The target is a LUD domain-containing protein.

Target sequence: MSKIDEISSKSKANILEHLKKAYKETTFTRIESIDPVEHIQTTQDMLTEMKQKMSDNKYIVENATKDTLEEKINEIVAKYSFKSMIYGADLNLNLEQIKAEKKICFDKEIENLRSEVFHSDFSIIHARAGVSSHGVALIPSSKTQPRMLSLAPKLCIVLLKKENVVKSLSEALNLVKKENEILPTNILFIAGPSRTADIELITVFGVHGPQIAHIIIY

Starting binder: GYFYLEMDLSNSPEVLDLANEILEFFDEHVRASEGRFVYTSEGMTDEEIIKSLKEELEELKKAAQ

Predicted structure:
């Protein structure tokens, strides 16, 4: 049983509150410049900007087609010699073509999959949109793609359709609001892998971005 | 640069309005390469989220002056 599993819910809530205060004090940095968001008008220019800014944010940007997704995933996974995968029920890929020794569907509540969630080597997730102004992936949660798929594994492989580019963060939220009568319980804007300083917070209560992030634009 | 935002959404109009305000602030003032922002509302009630987002927005506005 991990240290996290030994913490009672009452004690966890108290620890979370203290960590939130400390985290706020250390995570906000001085804003050194104020620049308006560029309003790029064509999808091609926005896609080019998005890829550049995602790369600046330390995403490893990959390109593929719908028919080559599994092949690209296998290339990425081979670089790390990773063996275990966790994924959501609506992944919609040919799982037989993905080379992983252990493939776990996140189809139960986290309390019944906790070990698998925190010990899988990598996940594969769908982004709903890419934000060109910031190089950010928008990832709403759902029953078939729970948020911990983005937060717990060492490697997160993000799949993004190239037509799903929006120009700004607020436009991305508006997209989710427009498409859903009932909003998702959680929404993530992920600019890239977590920095080393953020990893210690995740160990306590499991809120952590990936250490390595690839994004496949197809 | 490093930018990461996690939000527990609800159908509360006030939570959604505050989320919009924070994202508009970032759209206008903060490039991902220039700042670091990490926020989580895990385990919070809507009332706690509203209070937290108001405080965060005020701190962001002060930083932009």
């Amino acid at each position: 049983m991990s240290k996290i599993d030994e913490i009672s819910s009452k004690s966890k809530a108290n620890i979370l509150e203290h960590l939130k205060k400390a985290y706020k004090e250390t995570t906000f940095t001085r804003i050194e410049s104020i620049d308006p968001v560029e309003h790029i008008q064509t999808t091609q220019d926005m896609l080019t900007e998005m890829k550049q800014k995602m790369s600046d944010n330390k995403y490893i940007v990959e390109n593929a087609t719908k028919d080559t997704l599994e092949e690209k995933i296998n290339e990425i996974v081979a670089k790390y010699s990773f063996k275990s995968m966790i994924y959501g029920a609506d992944l919609n890929l040919n799982l037989e073509q993905i080379k992983a020794e252990k493939k776990i569907c996140f189809d139960k509540e986290i309390e019944n999959l906790r070990s698998e969630v925190f010990h899988s080597d990598f996940s594969i997730i769908h982004a709903r949109a890419g934000v060109s102004s910031h190089g950010v992936a928008l990832i709403p949660s759902s029953k078939t793609q729970p948020r911990m798929l983005s937060l717990a594994p060492k490697l997160c492989i993000v799949l993004l359709k190239k037509e799903n580019v929006v120009k700004s963060l607020s436009e991305a939220l508006n997209l989710v609001k427009k498409e859903n009568e009932i909003l998702p319980t959680n929404i993530l804007f992920i600019a890239g892998p977590s920095r080393t300083a953020d990893i210690e917070l995740i160990t306590v209560f499991g809120v952590h971005g990936p250490q390595i992030a690839h994004i496949i634009i197809y | 640069g490093y930018f990461y935002l996690e939000m527990d959404l609800s159908n509360s109009p006030e939570v959604l309005d505050l989320a919009n305000e924070i994202l508009e602030f970032f759209d206008e003032h903060v490039r991902a390469s220039e700042g670091r922002f990490v926020y989580t509302s895990e385990g919070m009630t809507d009332e706690e989220i509203i209070k937290s987002l108001k405080e965060e927005l005020e701190e962001l506005k002060k930083a932009a002056q």

Every structure and outcome here is computed rather than measured, with each effect judged by comparing predicted interfaces.

In the first mutant, serine in place of the binder's Met7, valine in place of Phe25 and tyrosine in place of Arg31 sharply lower predicted binding. The binder no longer docks convincingly. Phe25 and Arg31 contribute little contact in the parent, but Met7, on the first strand, pairs its backbone with target Ile187. Serine may support that pairing poorly.

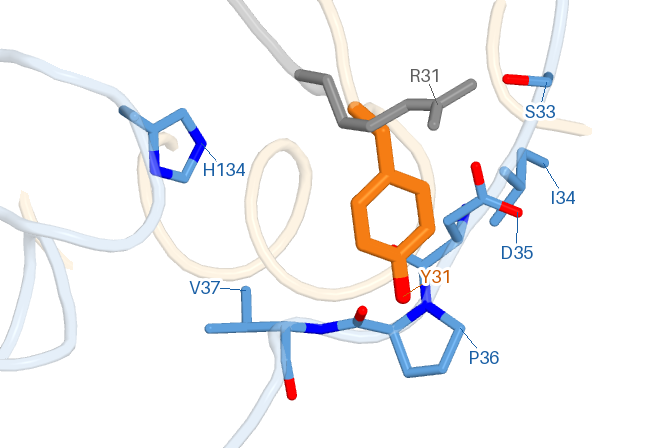
Tyrosine (orange) in place of Arg31 (gray), overlaid on the parent's pose, with target Ser33, Asp35 and His134 in blue. The close-ups each come from a single predicted structure, whose polar contacts are dashed; only those that persist from model to model count as bonds in the text.

Given isoleucine in place of Met7, valine in place of Asp27, tyrosine in place of Arg31 and leucine in place of Glu34, the binder will likely bind far worse. Its placement becomes unreliable. One plausible cost is on the first helix, where Asp27 hydrogen-bonds to the backbone of target Leu169 and Ser170, something valine's side chain cannot do.

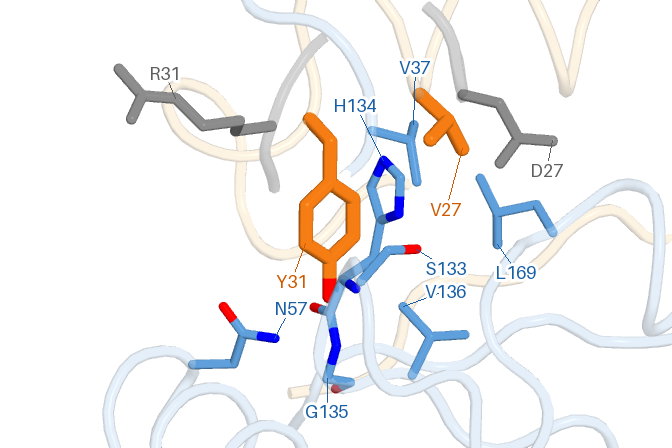
Valine and tyrosine in place of Asp27 and Arg31, overlaid on the parent's pose near target Val37, His134 and Leu169.

For leucine in place of Glu6 and isoleucine in place of Ser10, the prediction is essentially unchanged binding, so the parent stays. Strand position 6 gives up a salt bridge to target Arg147, keeps Leu188 and reaches Phe205. That hydrophobic contact, with a new bridge from binder Asp17 to target Lys177, may compensate.

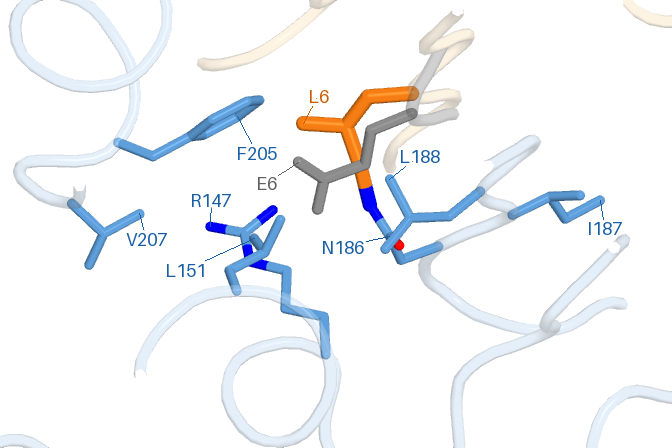
Leucine in place of Glu6, with target Arg147, Leu188 and Phe205.

Here asparagine in place of Leu23 and aspartate in place of Glu56 lower predicted binding, leaving the pose uncertain. Glu56 has no consistent partner, whereas helical Leu23 nestles against target Leu169, Leu173 and Phe189. A polar amide probably suits that greasy patch poorly.

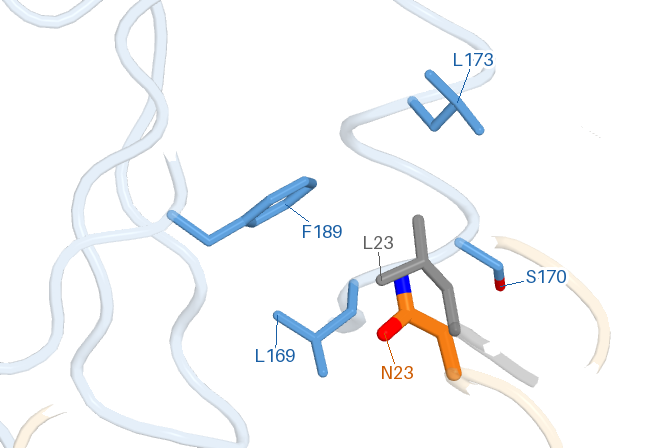
Asparagine in place of Leu23, overlaid on the parent's pose beside target Leu169, Leu173 and Phe189.

With tyrosine in place of Leu23, asparagine in place of Glu34, methionine in place of Val38 and phenylalanine in place of Glu42, the binder is expected to bind far worse. No dependable pose emerges. Tyrosine may crowd the leucine's site, and position 42 forfeits its salt bridge to target Arg147.

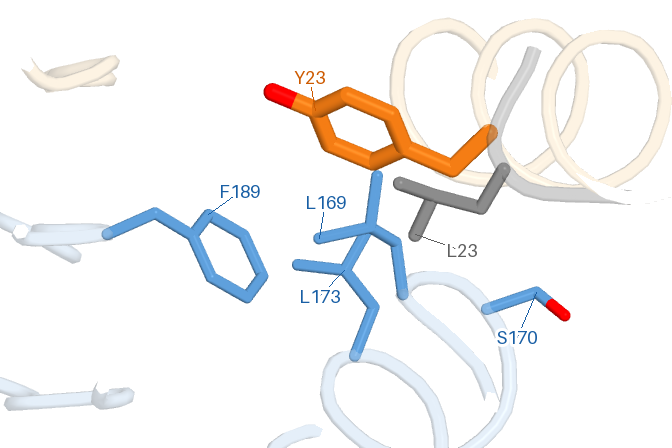
Tyrosine in place of Leu23, with target Leu169, Leu173 and Phe189.

For tyrosine in place of Met7, histidine in place of Asp8, lysine in place of Leu16 and tryptophan in place of Glu28, the prediction is much weaker binding. With the docking unresolved, we can only guess why: a charge replaces the leucine resting on target Leu183, and the strand alongside target Asn186 and Ile187 changes too.

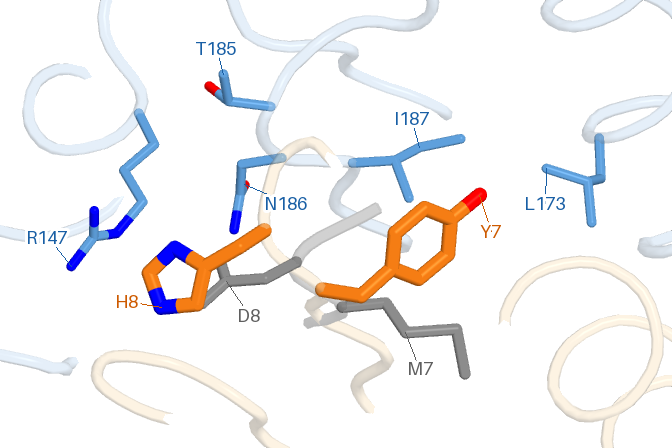
Tyrosine and histidine in place of Met7 and Asp8, overlaid on the parent's pose near target Leu173, Asn186 and Ile187.

Here aspartate in place of Leu5, arginine in place of Glu34 and methionine in place of Arg36 lower modelled binding. The pose is again doubtful. Aspartate, charged and a poor strand former, seems ill suited to Leu5's seat against target Phe189, and methionine cannot keep Arg36's salt bridge to target Asp198.

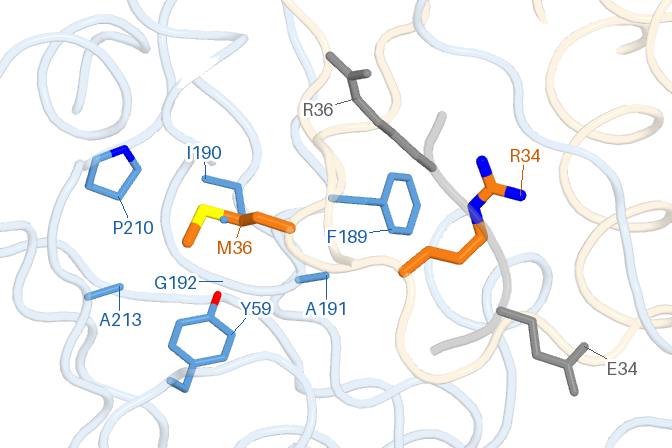
Methionine and arginine in place of Arg36 and Glu34, overlaid on the parent's pose near target Tyr59, Phe189 and Ile190.

Given arginine in place of Asp8, lysine in place of Glu28 and serine in place of Arg31, the binder is predicted to bind better, and this becomes the parent. The local contacts hardly explain it: Arg8 loses the hydrogen bond to target Asn186, and the others make little contact. The binder does shift, bringing its Leu9 onto target Leu183 and its Arg36 away from target Arg195 into a salt bridge with Glu200.

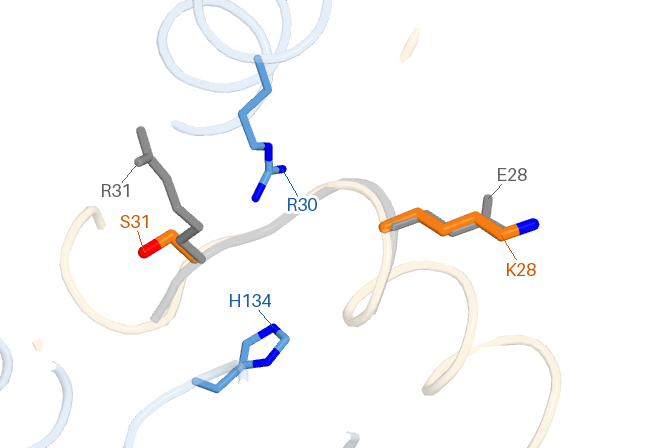
Serine and lysine in place of Arg31 and Glu28, with the old binder overlaid on the new pose near target Arg30 and His134.

For glutamine in place of Asn20, aspartate in place of Glu24, tyrosine in place of Val30 and serine in place of Glu34, the prediction is improved binding, and all four carry forward. Gln20 and Asp24 turn glancing contacts into hydrogen bonds with target Ser170, and Gln20 also reaches target Lys177, perhaps seating the helix better. Tyr30 keeps a backbone bond to target His134, while Ser34 has no lasting partner.

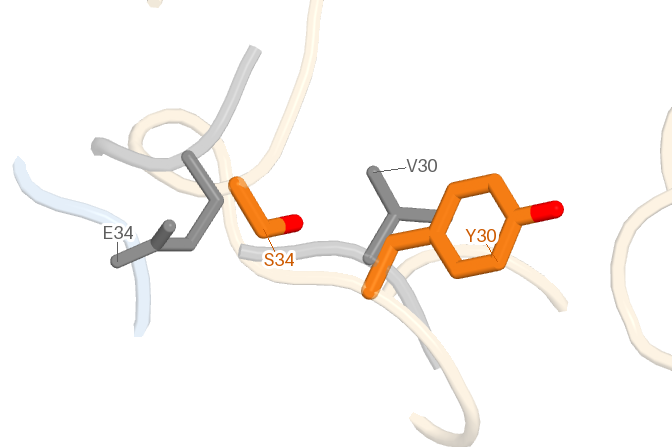
Tyrosine and serine in place of Val30 and Glu34, with the old binder overlaid on the new pose and no target residue near enough to draw.

Here asparagine in place of Gln20, valine in place of Tyr30 and phenylalanine in place of Tyr39 raise predicted binding, giving a new parent. Two are reversions, so Gln20 and Tyr30 appear dispensable. In a shifted pose, Asn20 hydrogen-bonds to target Asn174, Val30 leans on target Ile31, and Phe39, on the second strand, meets target Thr27. The added packing may help, though no change is isolated.

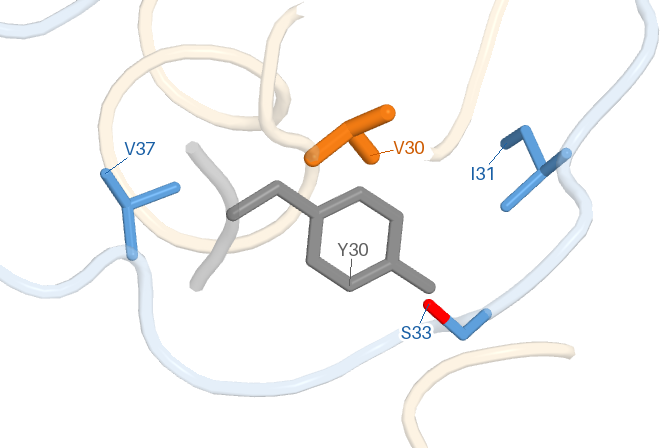
Valine in place of Tyr30, with target Ile31, Ser33 and Val37.

With tyrosine in place of Gly1, tyrosine in place of Ser34 and glutamate in place of Arg36, the binder is expected to bind far worse. The parent's Ser34 now pairs its backbone with target Glu32 and Ser33, and its Arg36 with target Arg30. Those bonds vanish, and a salt bridge to target Asp198 becomes a presumably repulsive meeting of acids.

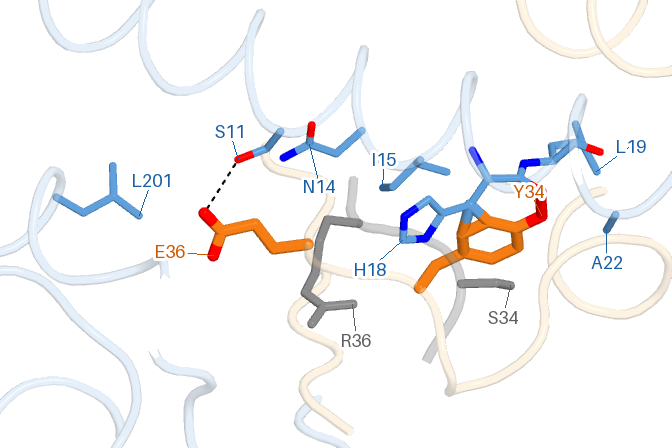
Glutamate and tyrosine in place of Arg36 and Ser34, with the old binder overlaid on the new pose near target His18, Ala22 and Leu201.

For glutamine in place of Leu16, asparagine in place of Leu23 and arginine in place of Glu56, the prediction is greatly weakened binding, with no trustworthy docking. Both leucines cover the target helix spanning Leu169 to Lys177, so polar replacements probably strip away hydrophobic packing. Glu56, on the second helix, now hydrogen-bonds to target Thr29 and may matter too.

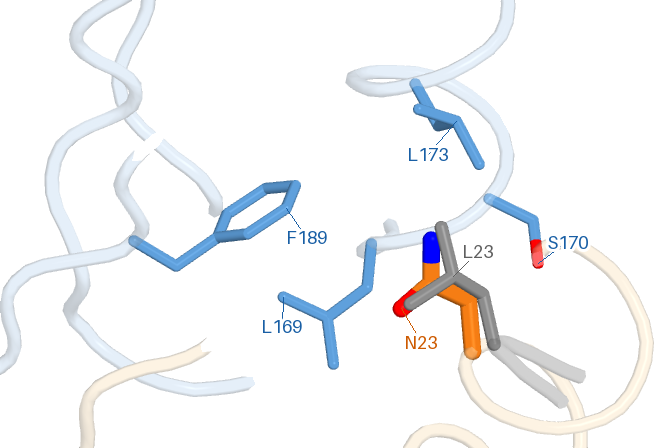
Asparagine in place of Leu23, with target Leu169, Ser170, Leu173 and Phe189.

Here isoleucine in place of Leu5 and aspartate in place of Thr40 raise computed binding, and both are kept. Ile5 lets go of target Leu169 but retains packing and backbone pairing with Phe189; its branched side chain may favor the strand. Asp40 gains a backbone bond to target Thr26, so either change could be responsible.

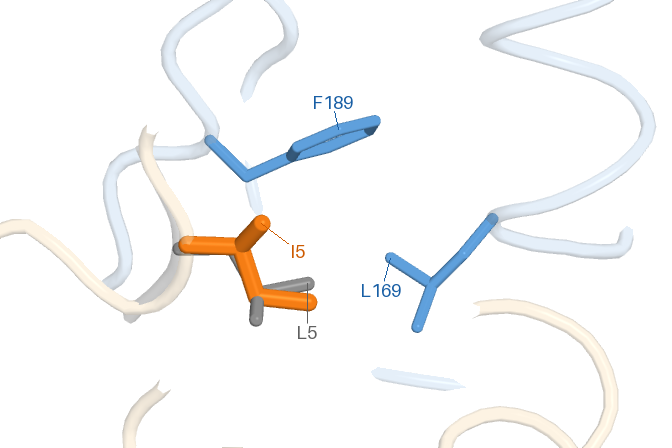
Isoleucine in place of Leu5, with target Leu169 and Phe189.

Given valine in place of Phe3, serine in place of Met7 and tyrosine in place of Phe26, the binder is predicted to bind far worse. Its first strand slips register: Val3 takes target Phe189 from Ile5, and Ser7 pairs with target Thr185 instead of Ile187. Methionine's lost contact with target Leu173 may be what holds the parent's alignment. Position 26 also loses its packing against target Ile31.

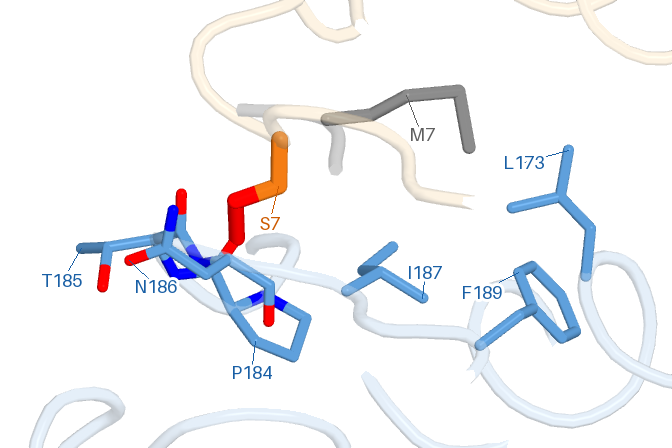
Serine in place of Met7, with target Leu173, Thr185 and Ile187.

For glutamate in place of Asn20, glycine in place of Lys28 and valine in place of Phe39, the prediction is much weaker binding. Glu20 gains a salt bridge to target Lys177 but drops the bonds to Ser170. Glycine may loosen the helix, and backbone bonds from binder positions 28, 29 and 38 to target Val37, Asp35 and Phe28 disappear.

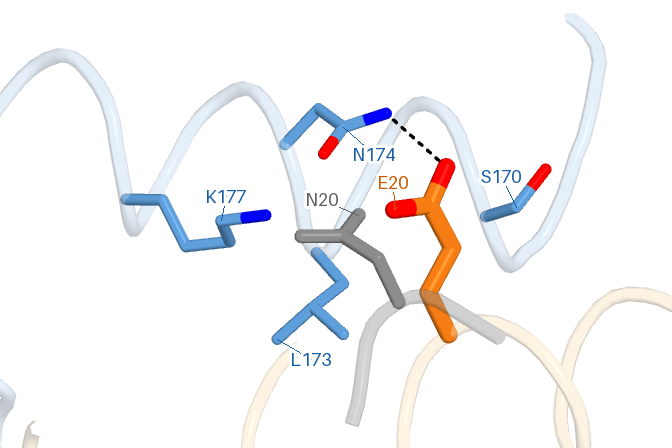
Glutamate in place of Asn20, with target Ser170, Asn174 and Lys177.

The best design is therefore the mutant that introduces Ile5 and Asp40, also carrying Arg8, Asp24, Lys28, Ser31, Ser34 and Phe39. It is predicted to bind far better than the start, with a confidently modelled interface.

Final binder: GYFYIEMRLSNSPEVLDLANEILDFFDKHVSASSGRFVFDSEGMTDEEIIKSLKEELEELKKAAQ

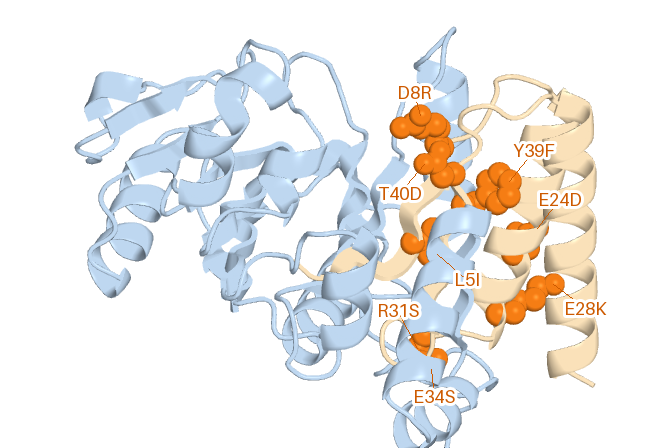
The final complex, with the target pale blue, the binder pale orange and side chains that differ from the start as orange spheres.

The predictions favor a binder that pairs backbones with two stretches of this target: Ile187 to Gly192 through its first strand, and Thr26 to Arg30 through its second. On the binder's first strand, they favor hydrophobic Ile5 and Met7, while position 6 accepts glutamate or leucine. On its helix, they favor leucines at 16 and 23 for packing, and short polar Asn20, Asp24 and Asp27 for hydrogen bonds around target Ser170. Binder Phe26 and Val30 cover target Ile31, and Ser34 and Arg36 extend the backbone pairing.

Since the changes come in groups, the cautions are inferences. The predictions argue against polar side chains at binder positions 5, 16 and 23, replacing Met7 or Asp27, an acid at 36, and glycine in the contacting helix.